Nanobody against a MarR family protein: what each swap does at the interface

The target is a MarR family protein from Natrialbaceae, and the stretch used here may be only one domain of it.

Target sequence: MPEQLPEKVADEPPAARLVYLALEDGPMTVEEIVDCTGLSKKSIRDSGRLLENKGVLEIKTHPRDARKGQYRRHRSSW

The binder is a nanobody, and residues in both chains are numbered sequentially along the sequences shown. Starting binder sequence: QVQLVESGGGLVQVGGSLRLSCVVSGSISILLLMGWYRQAPGKRREMVADILLLGGATYAGSVKGRFTISRDNAKKTSYLQMNNVKPEDTGVYYCRLRRAKSYWGQGTQVTVSS

Everything below, structures and binding outcomes alike, comes from a computer model's predictions; none of it has been measured at the bench.

Step 1 is G56K, in the binder's CDR2. The G56K variant is predicted to engage the target about as strongly as the current lead, which here is the starting design, so the lead stays as it is. G56 has no steady contact with the target, and neither does K56. The new side chain is long and positively charged, but it finds nothing on the target to work with, which probably explains the flat result.

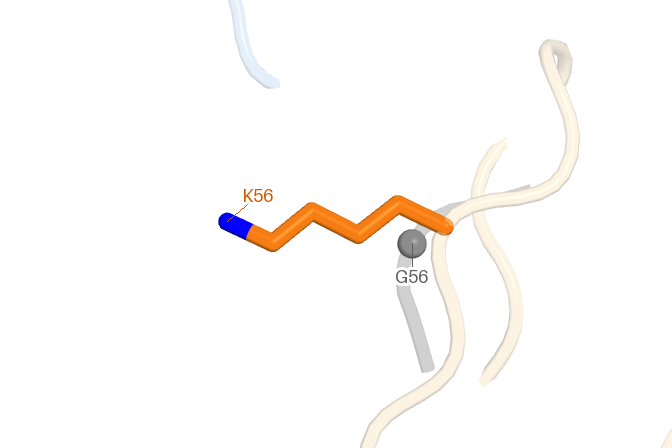
Close-up of G56K, with the old side chain in gray and the new one in orange; no target residue is close enough to be drawn. Dashes in these pictures mark polar contacts in a single prediction; the text counts only contacts that most of the models share.

Step 2 is R98E, in CDR3. After R98E, the predicted affinity for the target is far lower, and the swap is dropped. In the lead, R98 forms a salt bridge with the target's D35 and also rests against its C36. With E98 the model can't settle on a reliable placement for the binder, so there are no new contacts to read. The likely reason is charge: a negative side chain now faces a negative D35, and attraction becomes repulsion.

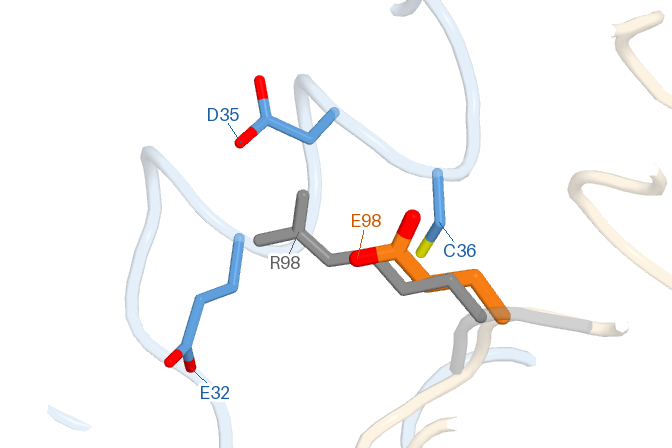
Close-up of R98E, with the target's E32, D35 and C36 drawn.

Step 3 is Y103L, also in CDR3. The Y103L variant's predicted affinity for the target decreases, and the lead is kept. Y103 hydrogen-bonds to the target's D25, while L103 has no steady contact with the target at all. The neighbors shift too: R98 loses its salt bridge with D35, R99 loses its hydrogen bond to the backbone of L21, and A100 no longer touches D25. Leucine has no polar group to offer an acidic residue, which probably starts the trouble.

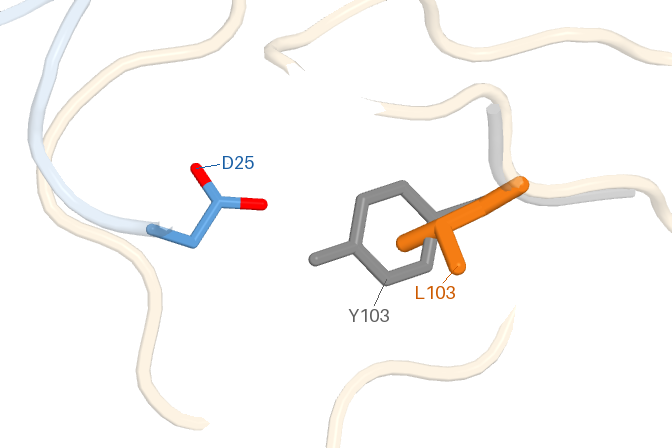
Close-up of Y103L, with the target's D25 drawn.

Step 4 is S29T, in CDR1. In the event of S29T, the predicted affinity for the target stays about where it is, so the lead doesn't change. S29 touches the target's E3 and hydrogen-bonds to E24 through both its backbone and its side chain. T29 keeps all of that, adds a side-chain hydrogen bond to the backbone of E3, and reaches P2 and L21 as well. Nearby, the binder's I28 now meets D25. Threonine keeps serine's hydroxyl and adds a methyl group, so the extra contacts make sense, but they don't turn into a better prediction.

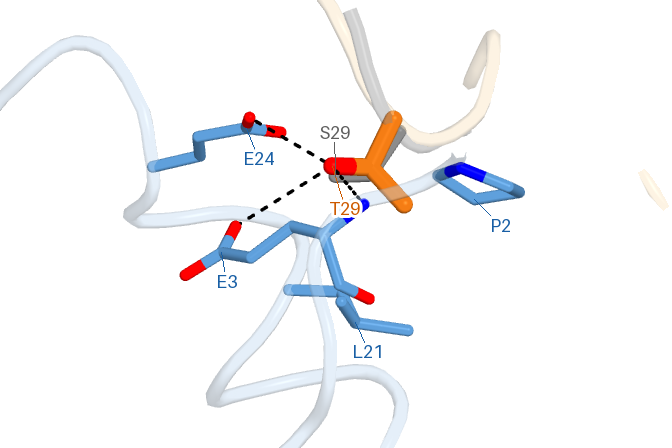
Close-up of S29T, with the target's P2, E3, L21 and E24 drawn.

Step 5 is L33V, in CDR1. After L33V, the binder is predicted to bind more loosely, and the lead stands. In the lead, L33 shares a backbone-to-backbone hydrogen bond with the target's C36. V33 loses that bond and touches C36 with its side chain instead. R99 and K101 pick up contacts with E24 and D25, but S29 lets go of E3, and both L32 and L52 let go of T37. The new contacts near the acidic residues apparently don't make up for what is lost around C36 and T37, though with this many changes at once that is only a reading.

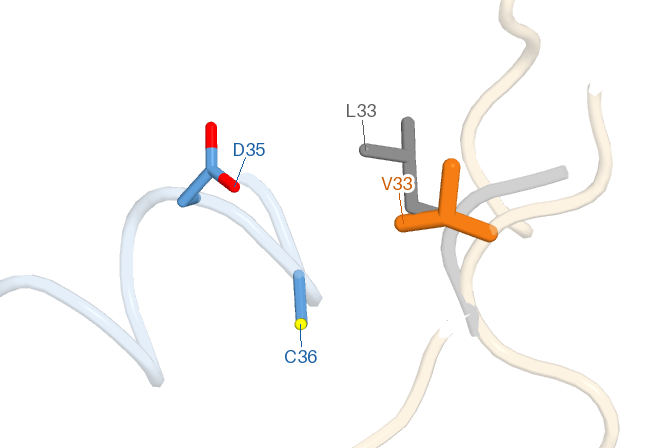
Close-up of L33V, with the target's D35 and C36 drawn.

Step 6 is Y103K, back in CDR3. Y103K probably impairs binding badly, by the model's estimate, and it isn't carried forward. The hydrogen bond from Y103 to D25 is the contact at stake, and with K103 the model finds no placement it trusts. On paper, a positive lysine near a negative D25 sounds attractive. That it fares even worse than leucine suggests that charge alone can't stand in for tyrosine's combination of an aromatic ring and a hydroxyl.

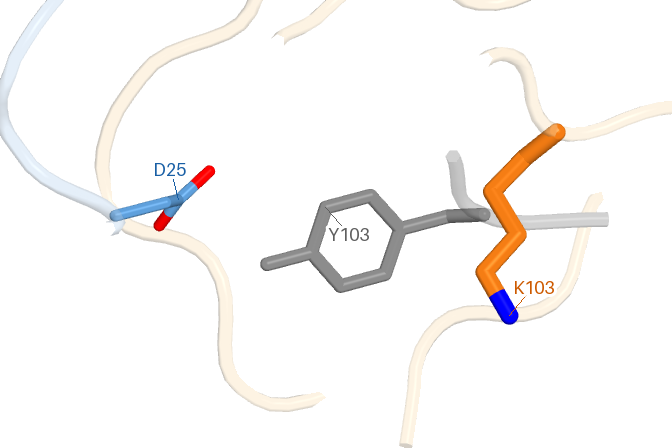
Close-up of Y103K, with the target's D25 drawn.

Step 7 is S29G, the second swap at this CDR1 position. The S29G variant is predicted to engage the target about as strongly as the current lead, so nothing is carried forward. S29's contact with E3 and its hydrogen bonds to E24 all go, leaving G29 only a faint brush with M1 and E24. L32 also loses T37, R99 loses the backbone of L21, and A100 loses G26. Glycine has no side chain to hold anything, so the losses at position 29 are expected. The unchanged outcome suggests that those hydrogen bonds carry less weight than they appear to.

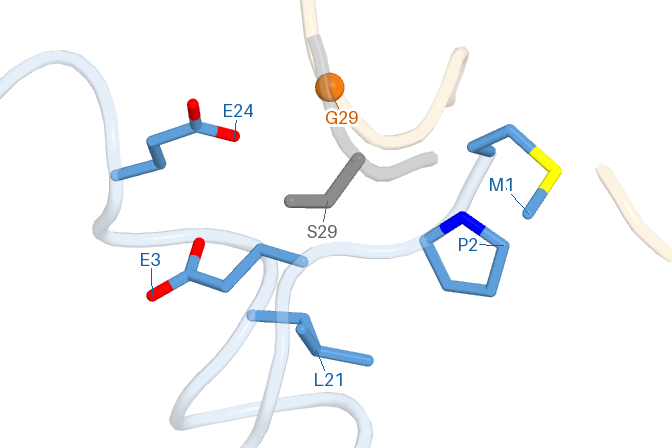
Close-up of S29G, with the target's M1, P2, E3, L21 and E24 drawn.

Step 8 is A100P, in CDR3. After A100P, the predicted affinity for the target is far lower, and the lead is kept. A100 is a small residue resting against the target's D25, G26 and M28. With P100 the model has no dependable placement to offer. Proline is much more rigid than alanine, so it may keep the loop from taking the shape it needs.

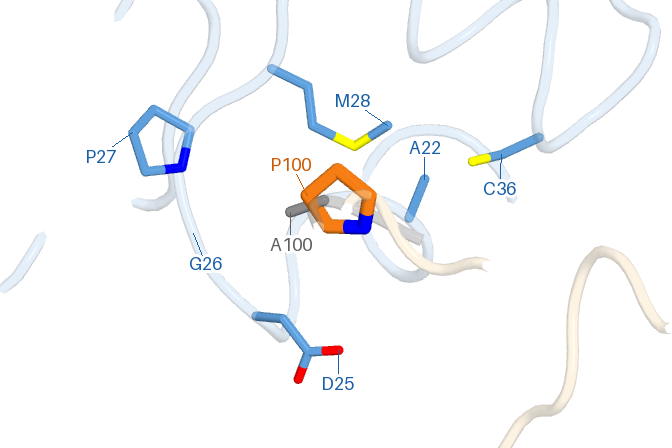
Close-up of A100P, with the target's A22, D25, G26, P27, M28 and C36 drawn.

Step 9 is L52G, in CDR2. The L52G variant's predicted affinity for the target is roughly maintained, and the lead remains in place. L52 lies against the target's T37 and G38, whereas G52 has only a slight contact with C36. The loop seems to compensate: L53 gains a backbone-to-backbone hydrogen bond with C36, and L54 moves onto T37 and G38. L32 loses T37 and R99 loses the backbone of L21. Gains and losses appear to cancel, which hints that the leucine at 52 isn't essential.

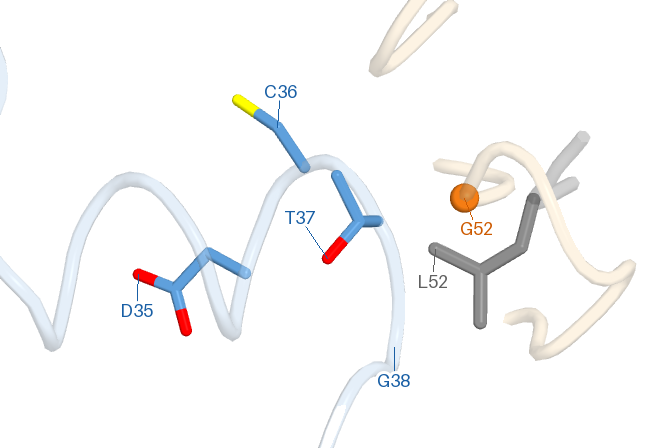
Close-up of L52G, with the target's D35, C36, T37 and G38 drawn.

Step 10 is L53V, one position along in CDR2. In the event of L53V, the predicted affinity for the target stays put, give or take, and the lead is unchanged. L53 makes only marginal contact with the target's L18, while V53 sits properly against both L18 and T37. Against that, S29 loses E3 and L32 loses T37. Valine is still hydrophobic, so it suits L18, but the improved local contact is probably offset by the losses elsewhere.

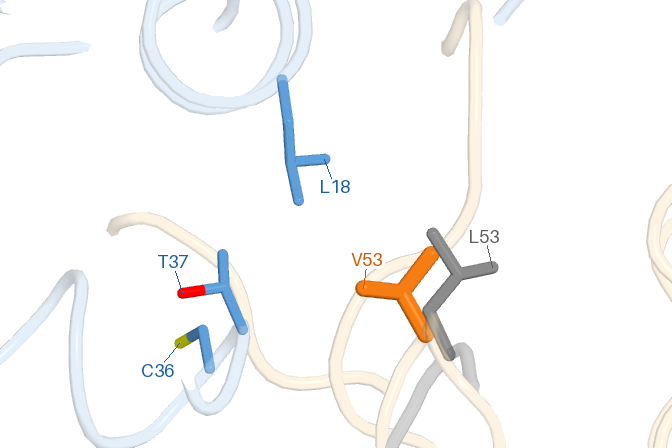
Close-up of L53V, with the target's L18, C36 and T37 drawn.

Step 11 is L32Y, in CDR1. After L32Y, the binder is predicted to bind far more loosely, and the swap is discarded. L32 touches the target's A22, C36 and T37, all fairly small residues. With Y32 the model no longer gives a placement worth trusting. Tyrosine is larger than leucine and carries a polar hydroxyl, and either feature could be a poor match for this spot.

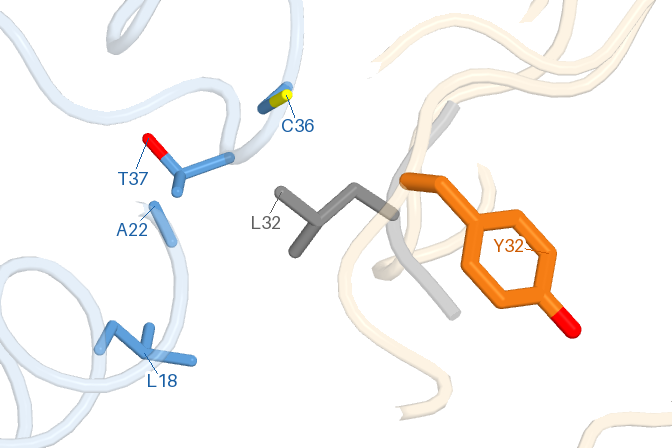
Close-up of L32Y, with the target's L18, A22, C36 and T37 drawn.

Step 12 is S27H, in CDR1. S27H probably makes no real difference to binding, as far as the prediction goes, so the lead carries on. S27 only grazes the target's E24, and H27 has no steady contact. L32 loses T37 and R99 loses its hydrogen bond to the backbone of L21. A position with so little contact to begin with has little to lose, which fits the result.

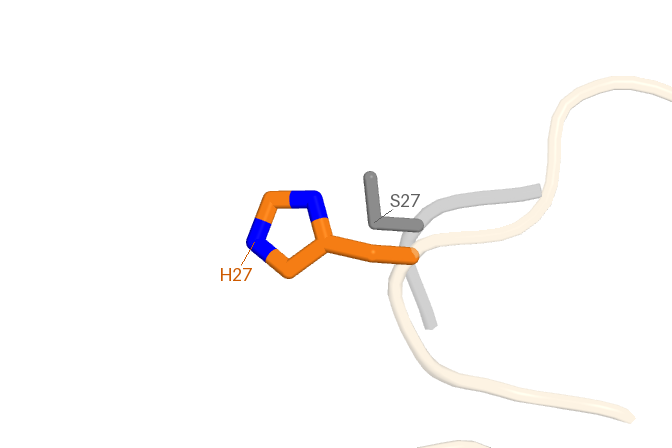
Close-up of S27H; no target residue is close enough to be drawn.

Step 13 is L32M, a return to the CDR1 leucine. The L32M variant is predicted to engage the target far less strongly than the current lead, which therefore stays. This time there are contacts to read: M32 gives up T37 but keeps A22 and C36 and adds L18 and L21. Elsewhere, R98 loses its contact with C36, R99 loses the backbone of L21, and A100 loses G26. Methionine is also hydrophobic, so greasiness alone isn't enough here. Its longer, unbranched shape may disturb the neighboring CDR3 contacts.

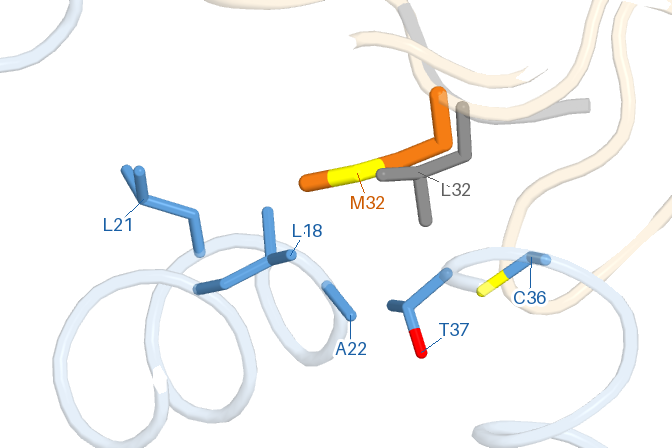
Close-up of L32M, with the target's L18, L21, A22, C36 and T37 drawn.

Step 14 is S29K, in CDR1. After S29K, the predicted affinity for the target is lower, and the lead is kept. K29 still touches the target's E3 and E24, but the hydrogen bonds that S29 makes to E24 are gone. L32 loses T37, and R99 loses the backbone of L21. A positive charge beside two glutamates looks like good chemistry, yet the prediction goes the other way. The lost hydrogen bonds can't be the whole story, because S29G loses them too and holds level. The contacts don't settle it.

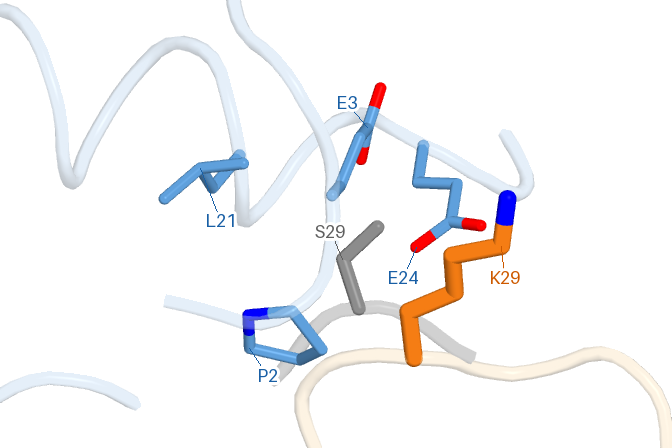
Close-up of S29K, with the target's P2, E3, L21 and E24 drawn.

Step 15 is R98H, in CDR3. The R98H variant's predicted affinity for the target decreases, so R98 remains in the lead. The salt bridge with D35 disappears, and H98 has only a light touch on C36. L32 loses T37, R99 loses the backbone of L21, and A100 loses G26. Histidine is shorter than arginine and often uncharged, so it is probably a weak substitute as a partner for D35. It still does less predicted damage than the outright charge reversal of R98E.

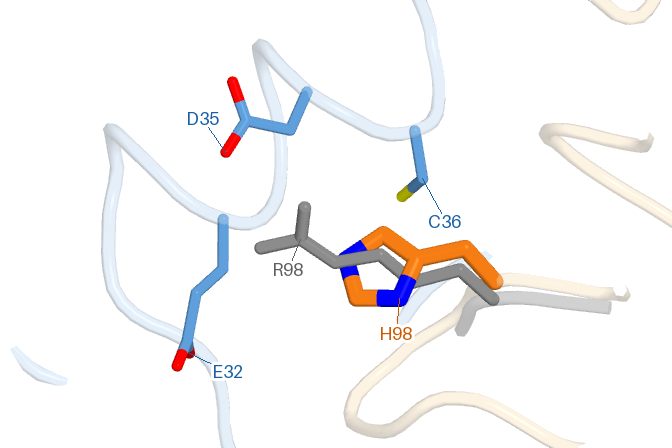
Close-up of R98H, with the target's E32, D35 and C36 drawn.

Step 16 is L53A, in CDR2. In the event of L53A, the predicted affinity for the target increases, and this variant becomes the current lead. L53 does little beyond grazing L18. A53 forms a backbone-to-backbone hydrogen bond with C36 and rests against T37. Its neighbors gain as well: L52 reaches C36, while L54 touches L18 and forms a backbone-to-backbone hydrogen bond with T37. L32 loses T37 and R99 loses the backbone of L21, evidently at a tolerable cost. Alanine's small side chain may let this stretch of loop sit closer to the target.

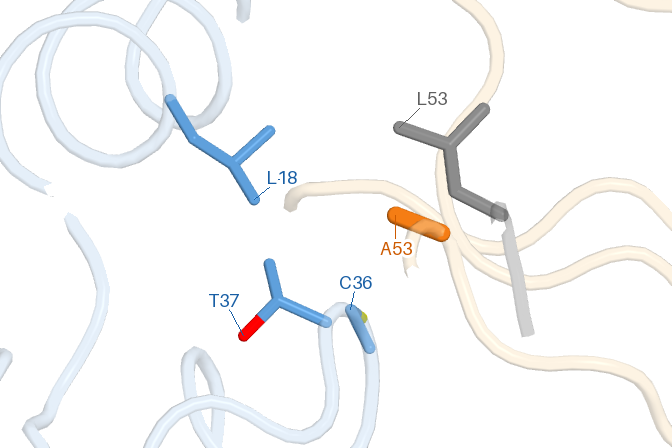
Close-up of L53A, with the target's L18, C36 and T37 drawn.

Step 17 is L52T, made on the lead that now carries A53. After L52T, the binder's predicted affinity for the target is higher, and the lead now holds both swaps. L52 touches the target's C36, T37 and G38. T52 keeps all three and adds a side-chain hydrogen bond to the backbone of T37, while S29 gains one to the backbone of E3. Threonine has a hydroxyl that leucine lacks, so it can add a polar contact without giving up the existing ones, and that is the likeliest source of the gain.

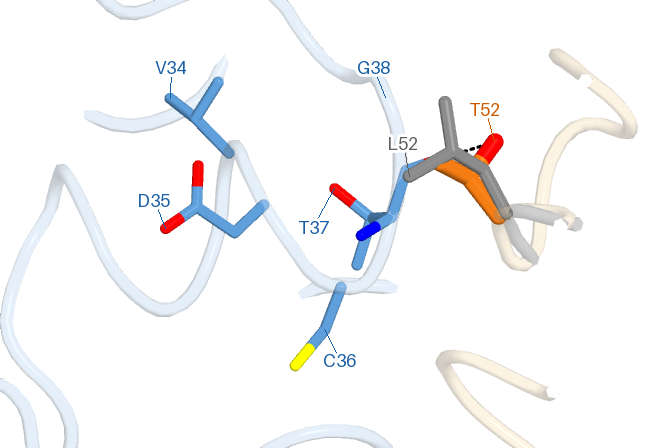
Close-up of L52T, with the target's V34, D35, C36, T37 and G38 drawn.

Step 18 is L32W, in CDR1. L32W probably impairs binding severely, according to the model, and the lead is untouched. L32 sits against A22 and C36 in this lead, and with W32 the model can't place the binder with any confidence. Tryptophan is far bulkier than leucine, so it is probably too large for the space, much as tyrosine may have been.

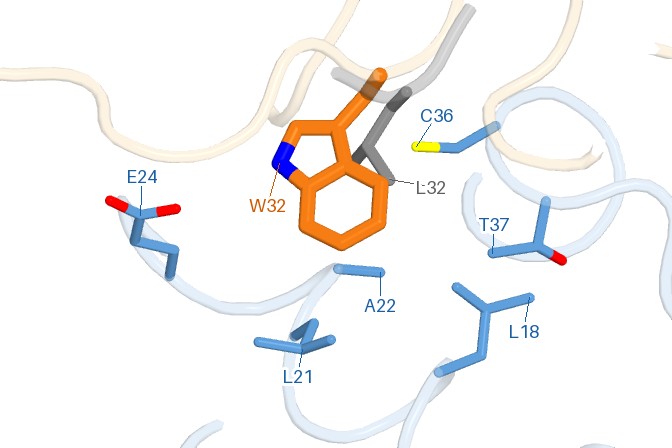
Close-up of L32W, with the target's L18, L21, A22, E24, C36 and T37 drawn.

Step 19 is R99D, in CDR3. The R99D variant is predicted to engage the target far less strongly than the current lead, so the swap is rejected. R99 forms salt bridges with both E24 and D25 and lies against D25. With D99 the model loses any reliable placement. As with R98E, the likely reason is charge, since a negative side chain now faces two negative residues.

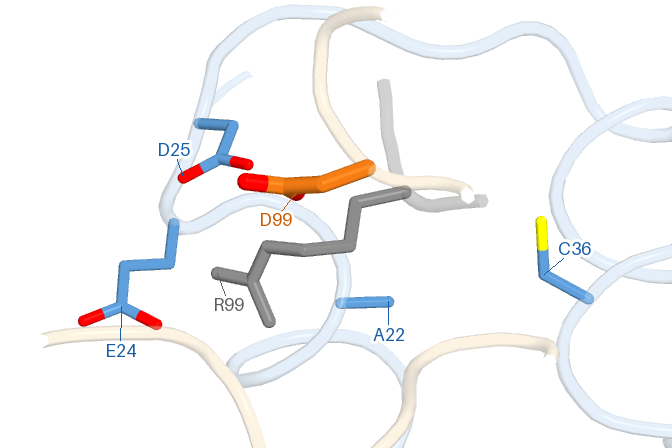
Close-up of R99D, with the variant laid onto the earlier design's pose and the target's A22, E24, D25 and C36 drawn.

That leaves the lead from step 17 as the overall best, predicted to bind better than the starting design, with moderate confidence in its interface. It differs from the start by two swaps, L52T and L53A. Final binder sequence: QVQLVESGGGLVQVGGSLRLSCVVSGSISILLLMGWYRQAPGKRREMVADITALGGATYAGSVKGRFTISRDNAKKTSYLQMNNVKPEDTGVYYCRLRRAKSYWGQGTQVTVSS

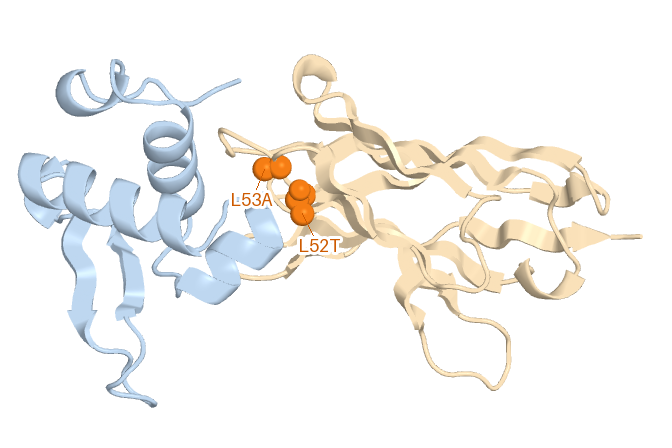
The whole final complex, with the target in pale blue, the binder in pale orange and the side chains that differ from the start as orange spheres.

So what does this target want from a binder, going by the predictions? First, positive charge in CDR3. The target presents D35 on a helix and E24 and D25 in a loop, and the predictions favor arginine at 98 and 99 to meet them. Avoid negative side chains at either position, and don't expect histidine to replace R98.

Next to them, keep A100 small and avoid proline there. Keep Y103 as well: neither leucine nor lysine replaces it, so neither greasiness nor positive charge is enough.

In CDR1, position 32 is the strictest one tested. It wants leucine against A22 and C36, and methionine, tyrosine and tryptophan are all predicted to fare far worse. L33 is also favored over valine. Position 29 is more forgiving: serine, threonine and glycine come out about level, but lysine is worse for reasons the contacts don't make clear.

CDR2 is where the predicted gains come from. Position 53 favors a small alanine, with valine no better than leucine. Position 52 favors threonine, which can touch C36, T37 and G38 and also hydrogen-bond to the backbone of T37. That swap was tried only with A53 already in place, so its value without A53 is unknown. Swaps at 27 and 56, where the binder hardly meets the target, change little.

One last caution about reading contacts: R99's hydrogen bond to the backbone of L21 disappears in variants predicted to fare better, worse and about the same. A single lost contact is weak evidence, so look at what the whole interface does.